User: What surface does this nanobody cover on its target, an HTH hxlR-type domain-containing protein from Alphaproteobacteria?

Target: MKKNENNIKFHHSGETCPAFLALGLIANKWSVKILYALSHAGEKPLRFGEIQKLLGNITQRELSKHLREFERSGLVTRKAYPEVPPRVEYKLTRLGYSLKEPVDALSNWSQTYGAEVLKNRGLYEEKKS

Starting nanobody: QVQLQESGGGLVQAGGSLRLSCTASGRIFSLLNMGWFRQAPGKDREFVAAINREGRTIDNAGSVKGRFTISRDNAKNTVYLQMNSLKPEDTAVYYCAAVLLGVLLLEESYDYWGQGTQVTVSS

The two are predicted to dock like this:
Amino acid sequence: MKKNENNIKFHHSGETCPAFLALGLIANKWSVKILYALSHAGEKPLRFGEIQKLLGNITQRELSKHLREFERSGLVTRKAYPEVPPRVEYKLTRLGYSLKEPVDALSNWSQTYGAEVLKNRGLYEEKKS
Amino acid sequence: QVQLQESGGGLVQAGGSLRLSCTASGRIFSLLNMGWFRQAPGKDREFVAAINREGRTIDNAGSVKGRFTISRDNAKNTVYLQMNSLKPEDTAVYYCAAVLLGVLLLEESYDYWGQGTQVTVSS
Repeated sequence: MKKNENNIKFHHSGETCPAFLALGLIANKWSVKILYALSHAGEKPLRFGEIQKLLGNITQRELSKHLREFERSGLVTRKAYPEVPPRVEYKLTRLGYSLKEPVDALSNWSQTYGAEVLKNRGLYEEKKS
Repeated sequence: QVQLQESGGGLVQAGGSLRLSCTASGRIFSLLNMGWFRQAPGKDREFVAAINREGRTIDNAGSVKGRFTISRDNAKNTVYLQMNSLKPEDTAVYYCAAVLLGVLLLEESYDYWGQGTQVTVSS
């Protein structure tokens, strides 16, 4: 943990490149899907089970791991309701919402150009055979 | 699980029109990208059209070339495929599919699939 000149204590892993901090938050297929889902849910929180369904094949353990990391980084808030069965809801913080534009940009790029990337990969593999 | 149910298939004469519907269960429909695929007898399943959550569309320009229009109604949890100027080559089982994020022309991207509806175009 290092202090900056303004006497603010920051808890970080030693990486100071701003792009790599952001990539560390989103550079996993599950992380980007979770942020995408939460950022497009509007003002309404999503239940744990709803997030799991949106992501498809993610396990409960894996989803919990990512949501806990987002909570640790201040990107989501978690609210548990003591119902039977228990209900747990998640929503983005203001900081979490600030990641919507980068995530959308990556998603839009991939939806626009992803087919071309895959076509080029196929052409490359044909030349190697 | 997200459950998808297609409807609107049937027999139609060449040159005719048909509108397929696909209804999804649950309140998360508005977050999903939706696609239509088809499989003719003896052929591989092929991409027909897709619509993202914001309403932007793509189609298979080689096979449908503007004859088919995909649309969605989030209030009804429904995606539609309007098929005009139908040809016997359009005869197939049509499948609705859904995914949160993916390359929408690739069937491998989709997590949820309907059971399909038969479309038969007579000459």

Reply: It covers a mostly helical surface. CDR1 lies over target H40, L46, E50 and L54, and CDR2 meets Y36 and H40. CDR3 reaches from target K33 and G56 to the helix carrying G114. Both chains are numbered sequentially, without antibody numbering. All structures and binding outcomes here are computed predictions, not measurements.

User: In CDR2, binder R53 rests against target Y36 and hydrogen-bonds to H40. Is binding preserved with R53H?

Reply: Preserved and improved, the predictions say. Histidine hydrogen-bonds to both target residues, so a compact polar ring seems to suit this aromatic pair. R53H enters the working design.

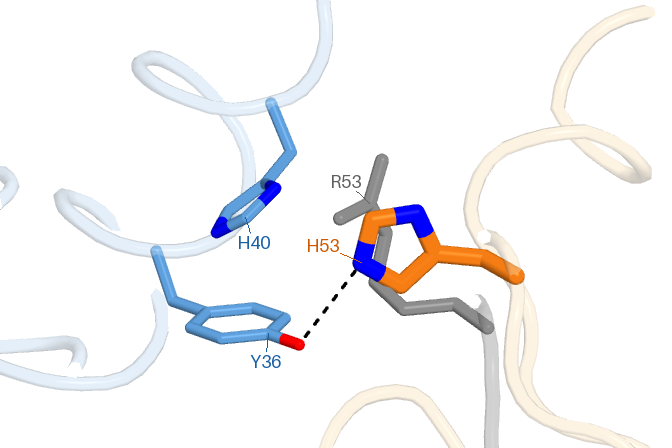
R53H beside target Y36 and H40, with the old side chain gray, the new one orange and target residues blue. In every panel, a dashed line is a polar contact in that particular model; the text follows the consensus of the predictions, so the two can differ.

User: Binder Y112 in CDR3 touches target K53 and G56, hydrogen-bonding to the K53 backbone. Would Y112F hurt the grip?

Reply: Yes, predicted binding weakens. Phenylalanine keeps only the G56 contact, probably because the missing hydroxyl anchored the ring.

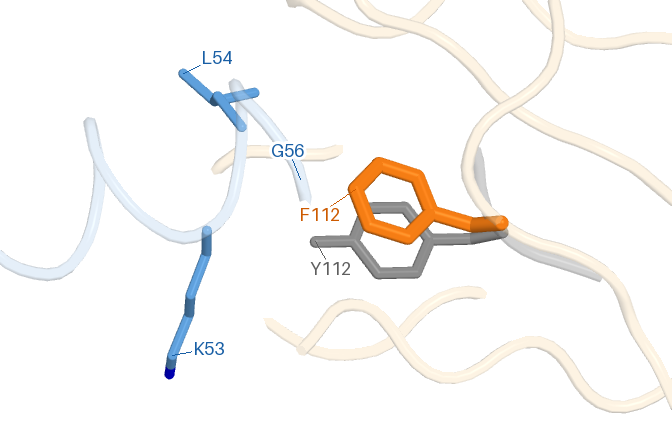
Y112F near target K53, L54 and G56.

User: Binder L100 nestles among target K33, Y36, A37 and L54. Would L100F tighten or loosen the grip?

Reply: Loosen it greatly, in the model. The ring reaches the same residues, but binder H53 loses its hydrogen bond to H40, and CDR1 loses some packing. The extra bulk may displace its neighbours.

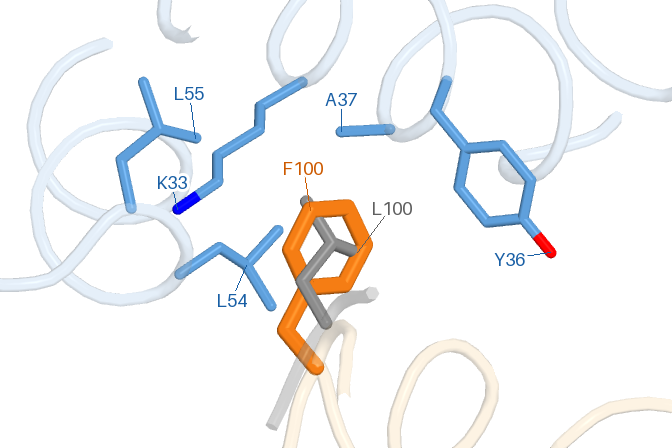
L100F among target K33, Y36, A37 and L54.

User: Binder H53 bonds to target Y36 and H40. Does binding survive H53D?

Reply: No, it is predicted to fall sharply, with no reliable pose. A short, charged carboxylate probably fits poorly against those rings.

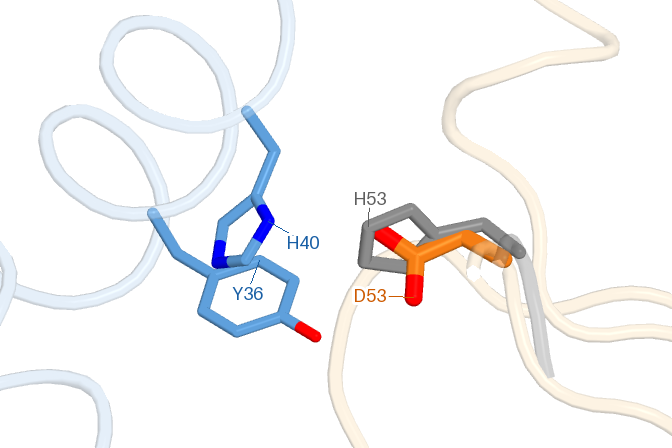
H53D laid onto the earlier design's pose, beside target Y36 and H40.

User: Would Y112I, replacing the tyrosine bonded to target K53, hurt?

Reply: Yes, modelled binding is far weaker despite new contacts elsewhere. Isoleucine only grazes K53, apparently lacking both the reach and the hydroxyl.

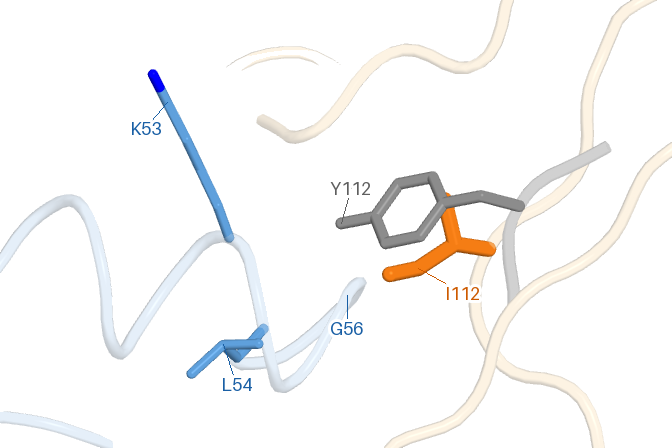
Y112I near target K53, L54 and G56.

User: Binder L31 touches target H40, A41, L46 and L54. Would L31V, together with Y112N at that same tyrosine, tighten or loosen things?

Reply: A large loosening is predicted. The shorter valine misses L46, and asparagine makes no lasting contact. Either could contribute, though losing the tyrosine was already costly alone.

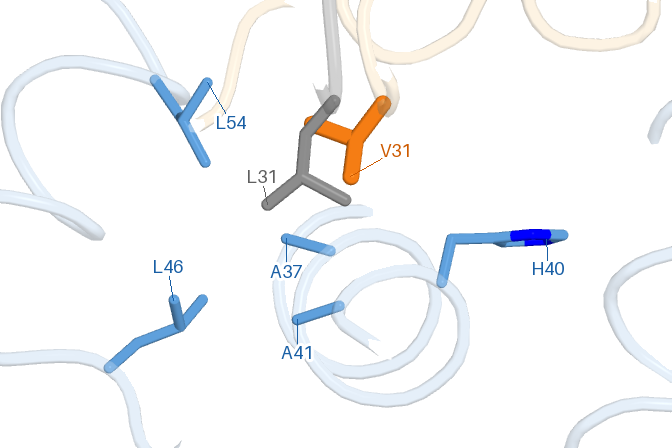
L31V beside target H40, A41, L46 and L54.

User: Binder L32 leans on target L54. Is binding preserved with L32I?

Reply: No, the predicted binding is reduced. Isoleucine hardly reaches L54, perhaps because branching near the backbone puts its bulk in the wrong place.

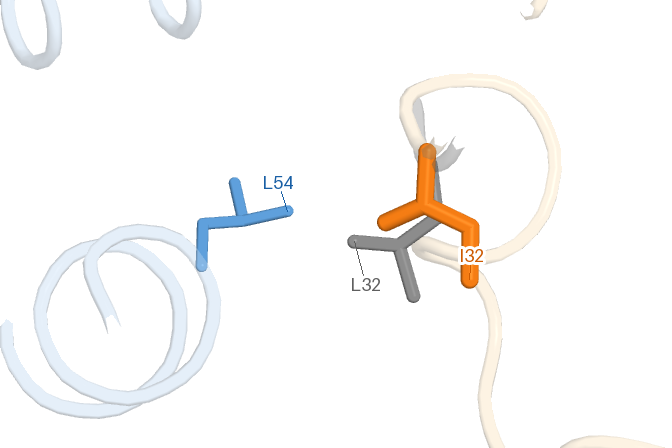
L32I beside target L54.

User: Would H53M with L100S hurt? Both original side chains touch target Y36, among other residues.

Reply: Yes, severely by prediction, and no dependable pose emerges. The pair removes a hydrogen-bonding ring and a hydrophobic anchor, so neither can take sole blame.

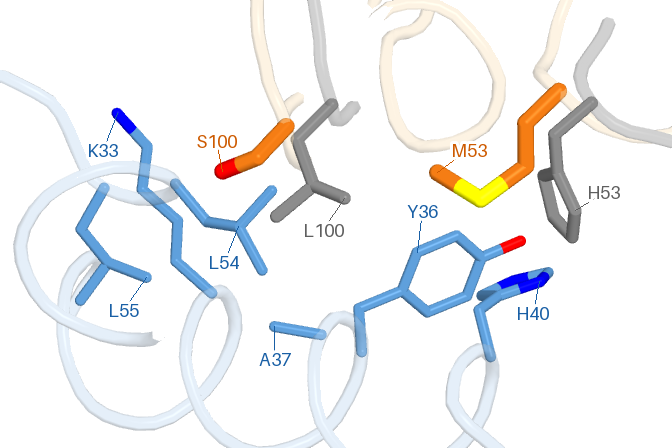
L100S and H53M near target K33, Y36, H40 and L54.

User: Binder L106 grazes target L118, and binder D111 touches G56. Tighter or looser with L106Q and D111R?

Reply: Much looser, as computed, with no convincing placement. Arginine might be repelled by nearby target K33, but the two substitutions cannot be separated.

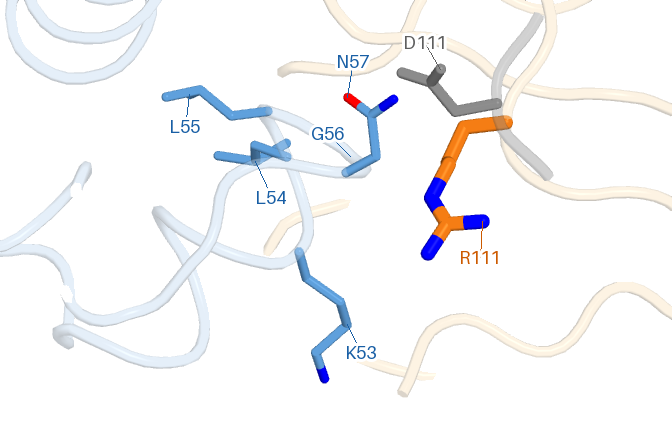
D111R near target K53, L54 and G56.

User: Binder R27 salt-bridges to target E50 and bonds to the P45 backbone, while binder V103 sits on G114. Is binding preserved with R27A and V103F?

Reply: Yes, it is essentially preserved in the model. Alanine gives up those contacts, while phenylalanine adds target S110. The effects may cancel, or arginine's closeness to positive target K44 and R47 may limit its value. Neither substitution is kept.

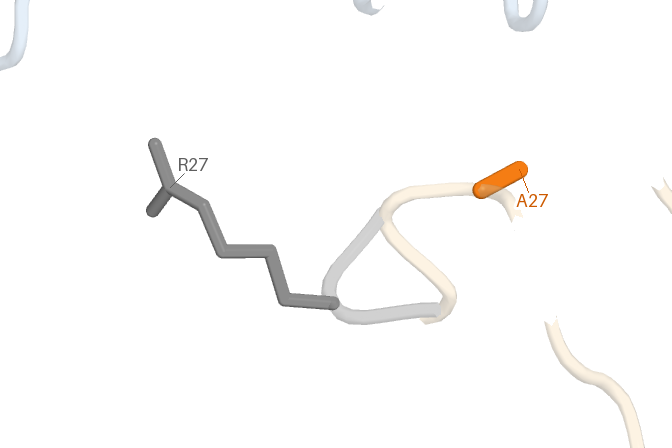
R27A, with the old binder laid onto the new pose and no target residue close enough to draw.

User: Would V103G, at that contact with target G114, hurt?

Reply: Yes, a large loss is expected, and the pose becomes uncertain. Glycine probably leaves the helix surface uncovered and makes CDR3 floppier.

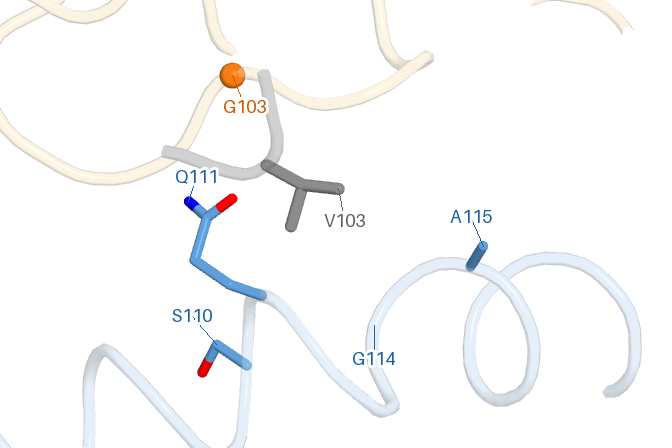
V103G near target S110, Q111 and G114.

User: Binder N52 has no regular target contact. Would N52Q, with V103I over target G114, tighten or loosen the grip?

Reply: Tighten it, the model suggests. Isoleucine stays on G114 and Q52 remains uninvolved, while binder I58 and the G102 backbone engage target Q111. The loops may settle better, though neither substitution is isolated. Both join the working design.

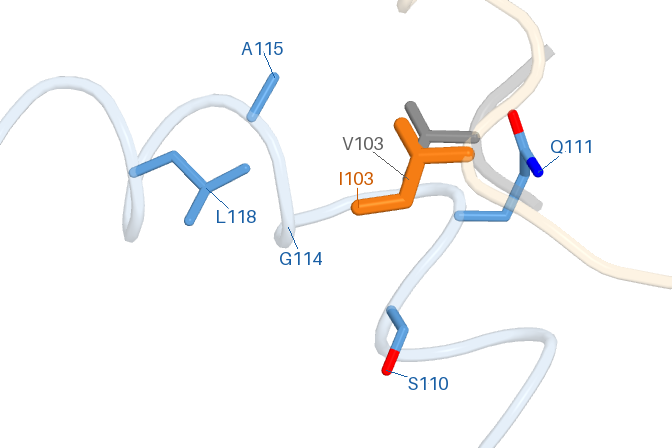
V103I near target Q111, G114 and A115.

User: Binder H53 holds target Y36 and H40, and binder L105 brushes Q111 and A115. Is binding preserved with H53K and L105R?

Reply: No, it is predicted to drop. Lysine bonds to H40 but not Y36, much like the original arginine, and R105 finds no stable partner. Either change could be responsible.

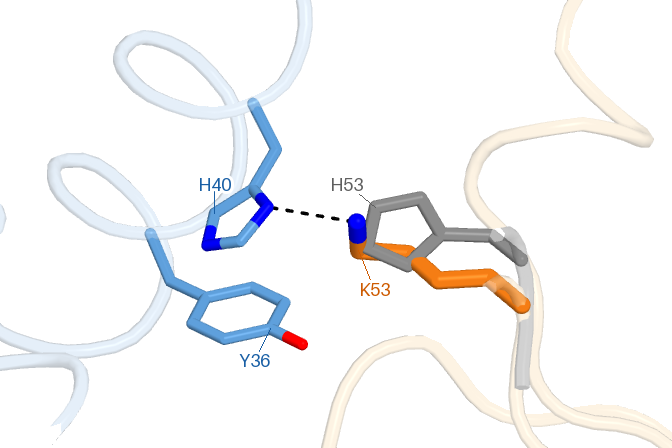
H53K beside target Y36 and H40.

User: Binder S30 makes no consistent contact, and D111 touches target G56. Would S30A with D111Q hurt?

Reply: Yes, computed binding falls steeply, leaving no trustworthy pose. Both pairs replacing D111 fare poorly, which hints that aspartate matters without proving it.

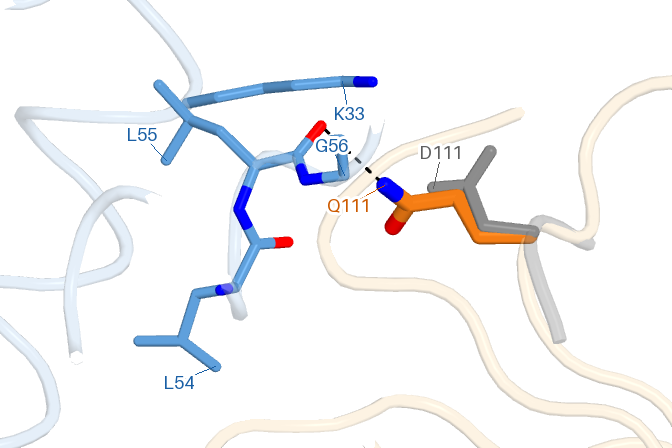
D111Q near target K33, L54 and G56.

User: Binder I28 touches target E50, K53 and L54, and binder L32 touches L54. Tighter or looser with I28L and L32V?

Reply: Looser, by prediction. L28 loses K53, and V32 scarcely meets L54, as with isoleucine there. Thinner packing on this helix is a plausible cause.

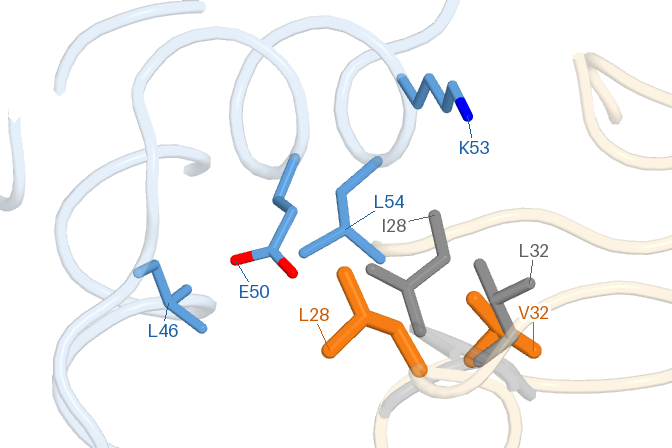
I28L and L32V near target E50, K53 and L54.

User: Is binding preserved with S30N alone, at that noncontacting serine?

Reply: Yes, predicted binding is about the same. Asparagine also stays clear of the target, and the working design keeps serine.

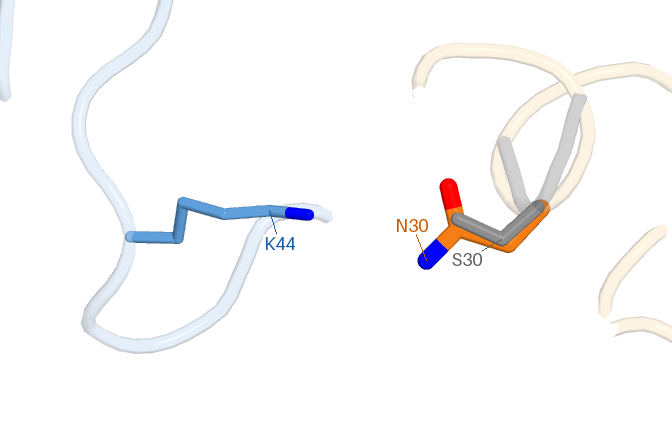
S30N near target K44.

User: Binder L32 rests on target L54, while binder S109 has no steady partner. Would L32F with S109E hurt?

Reply: No, they should improve binding, according to the model. Phenylalanine keeps the L54 contact, binder V2 gains target K53, and E109 stays out of contact. The ring may cover L54 better, but the credit belongs to the pair. Both are kept.

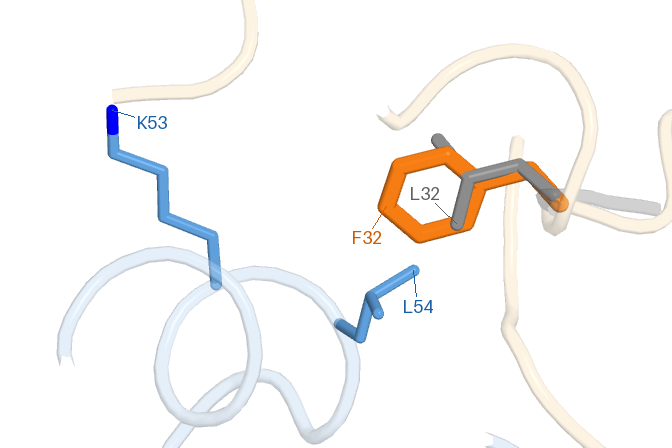
L32F beside target K53 and L54.

User: Which design comes out best, and what does this target want?

Reply: The best carries L32F, N52Q, R53H, V103I and S109E. It is predicted to bind far better than the start, with a confidently modelled interface.

Final nanobody: QVQLQESGGGLVQAGGSLRLSCTASGRIFSLFNMGWFRQAPGKDREFVAAIQHEGRTIDNAGSVKGRFTISRDNAKNTVYLQMNSLKPEDTAVYYCAAVLLGILLLEEEYDYWGQGTQVTVSS

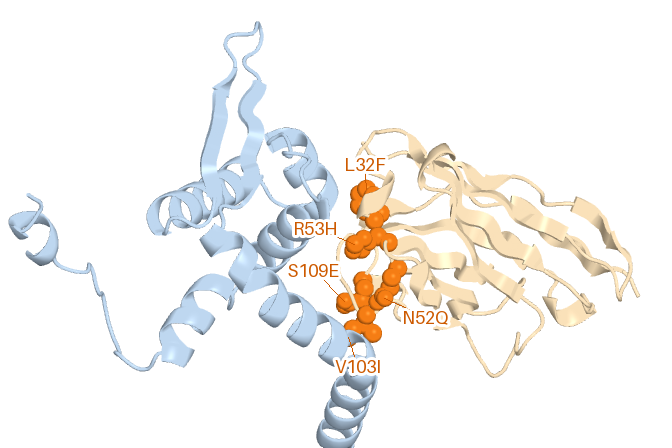
The final complex, with the target pale blue, the binder pale orange and side chains that differ from the start as orange spheres.

The predictions favor hydrophobic cover around target L54, supplied by binder I28, L31, L100 and phenylalanine or leucine at 32. They favor histidine at binder 53, bonding to target Y36 and H40, and tyrosine at binder 112, reaching the target K53 backbone. Binder 103 needs a hydrophobic side chain over target G114, and D111 is worth retaining, on less direct evidence.

They argue against aspartate at binder 53, phenylalanine at 100, glycine at 103, isoleucine or valine at 32, and giving up the tyrosine at 112.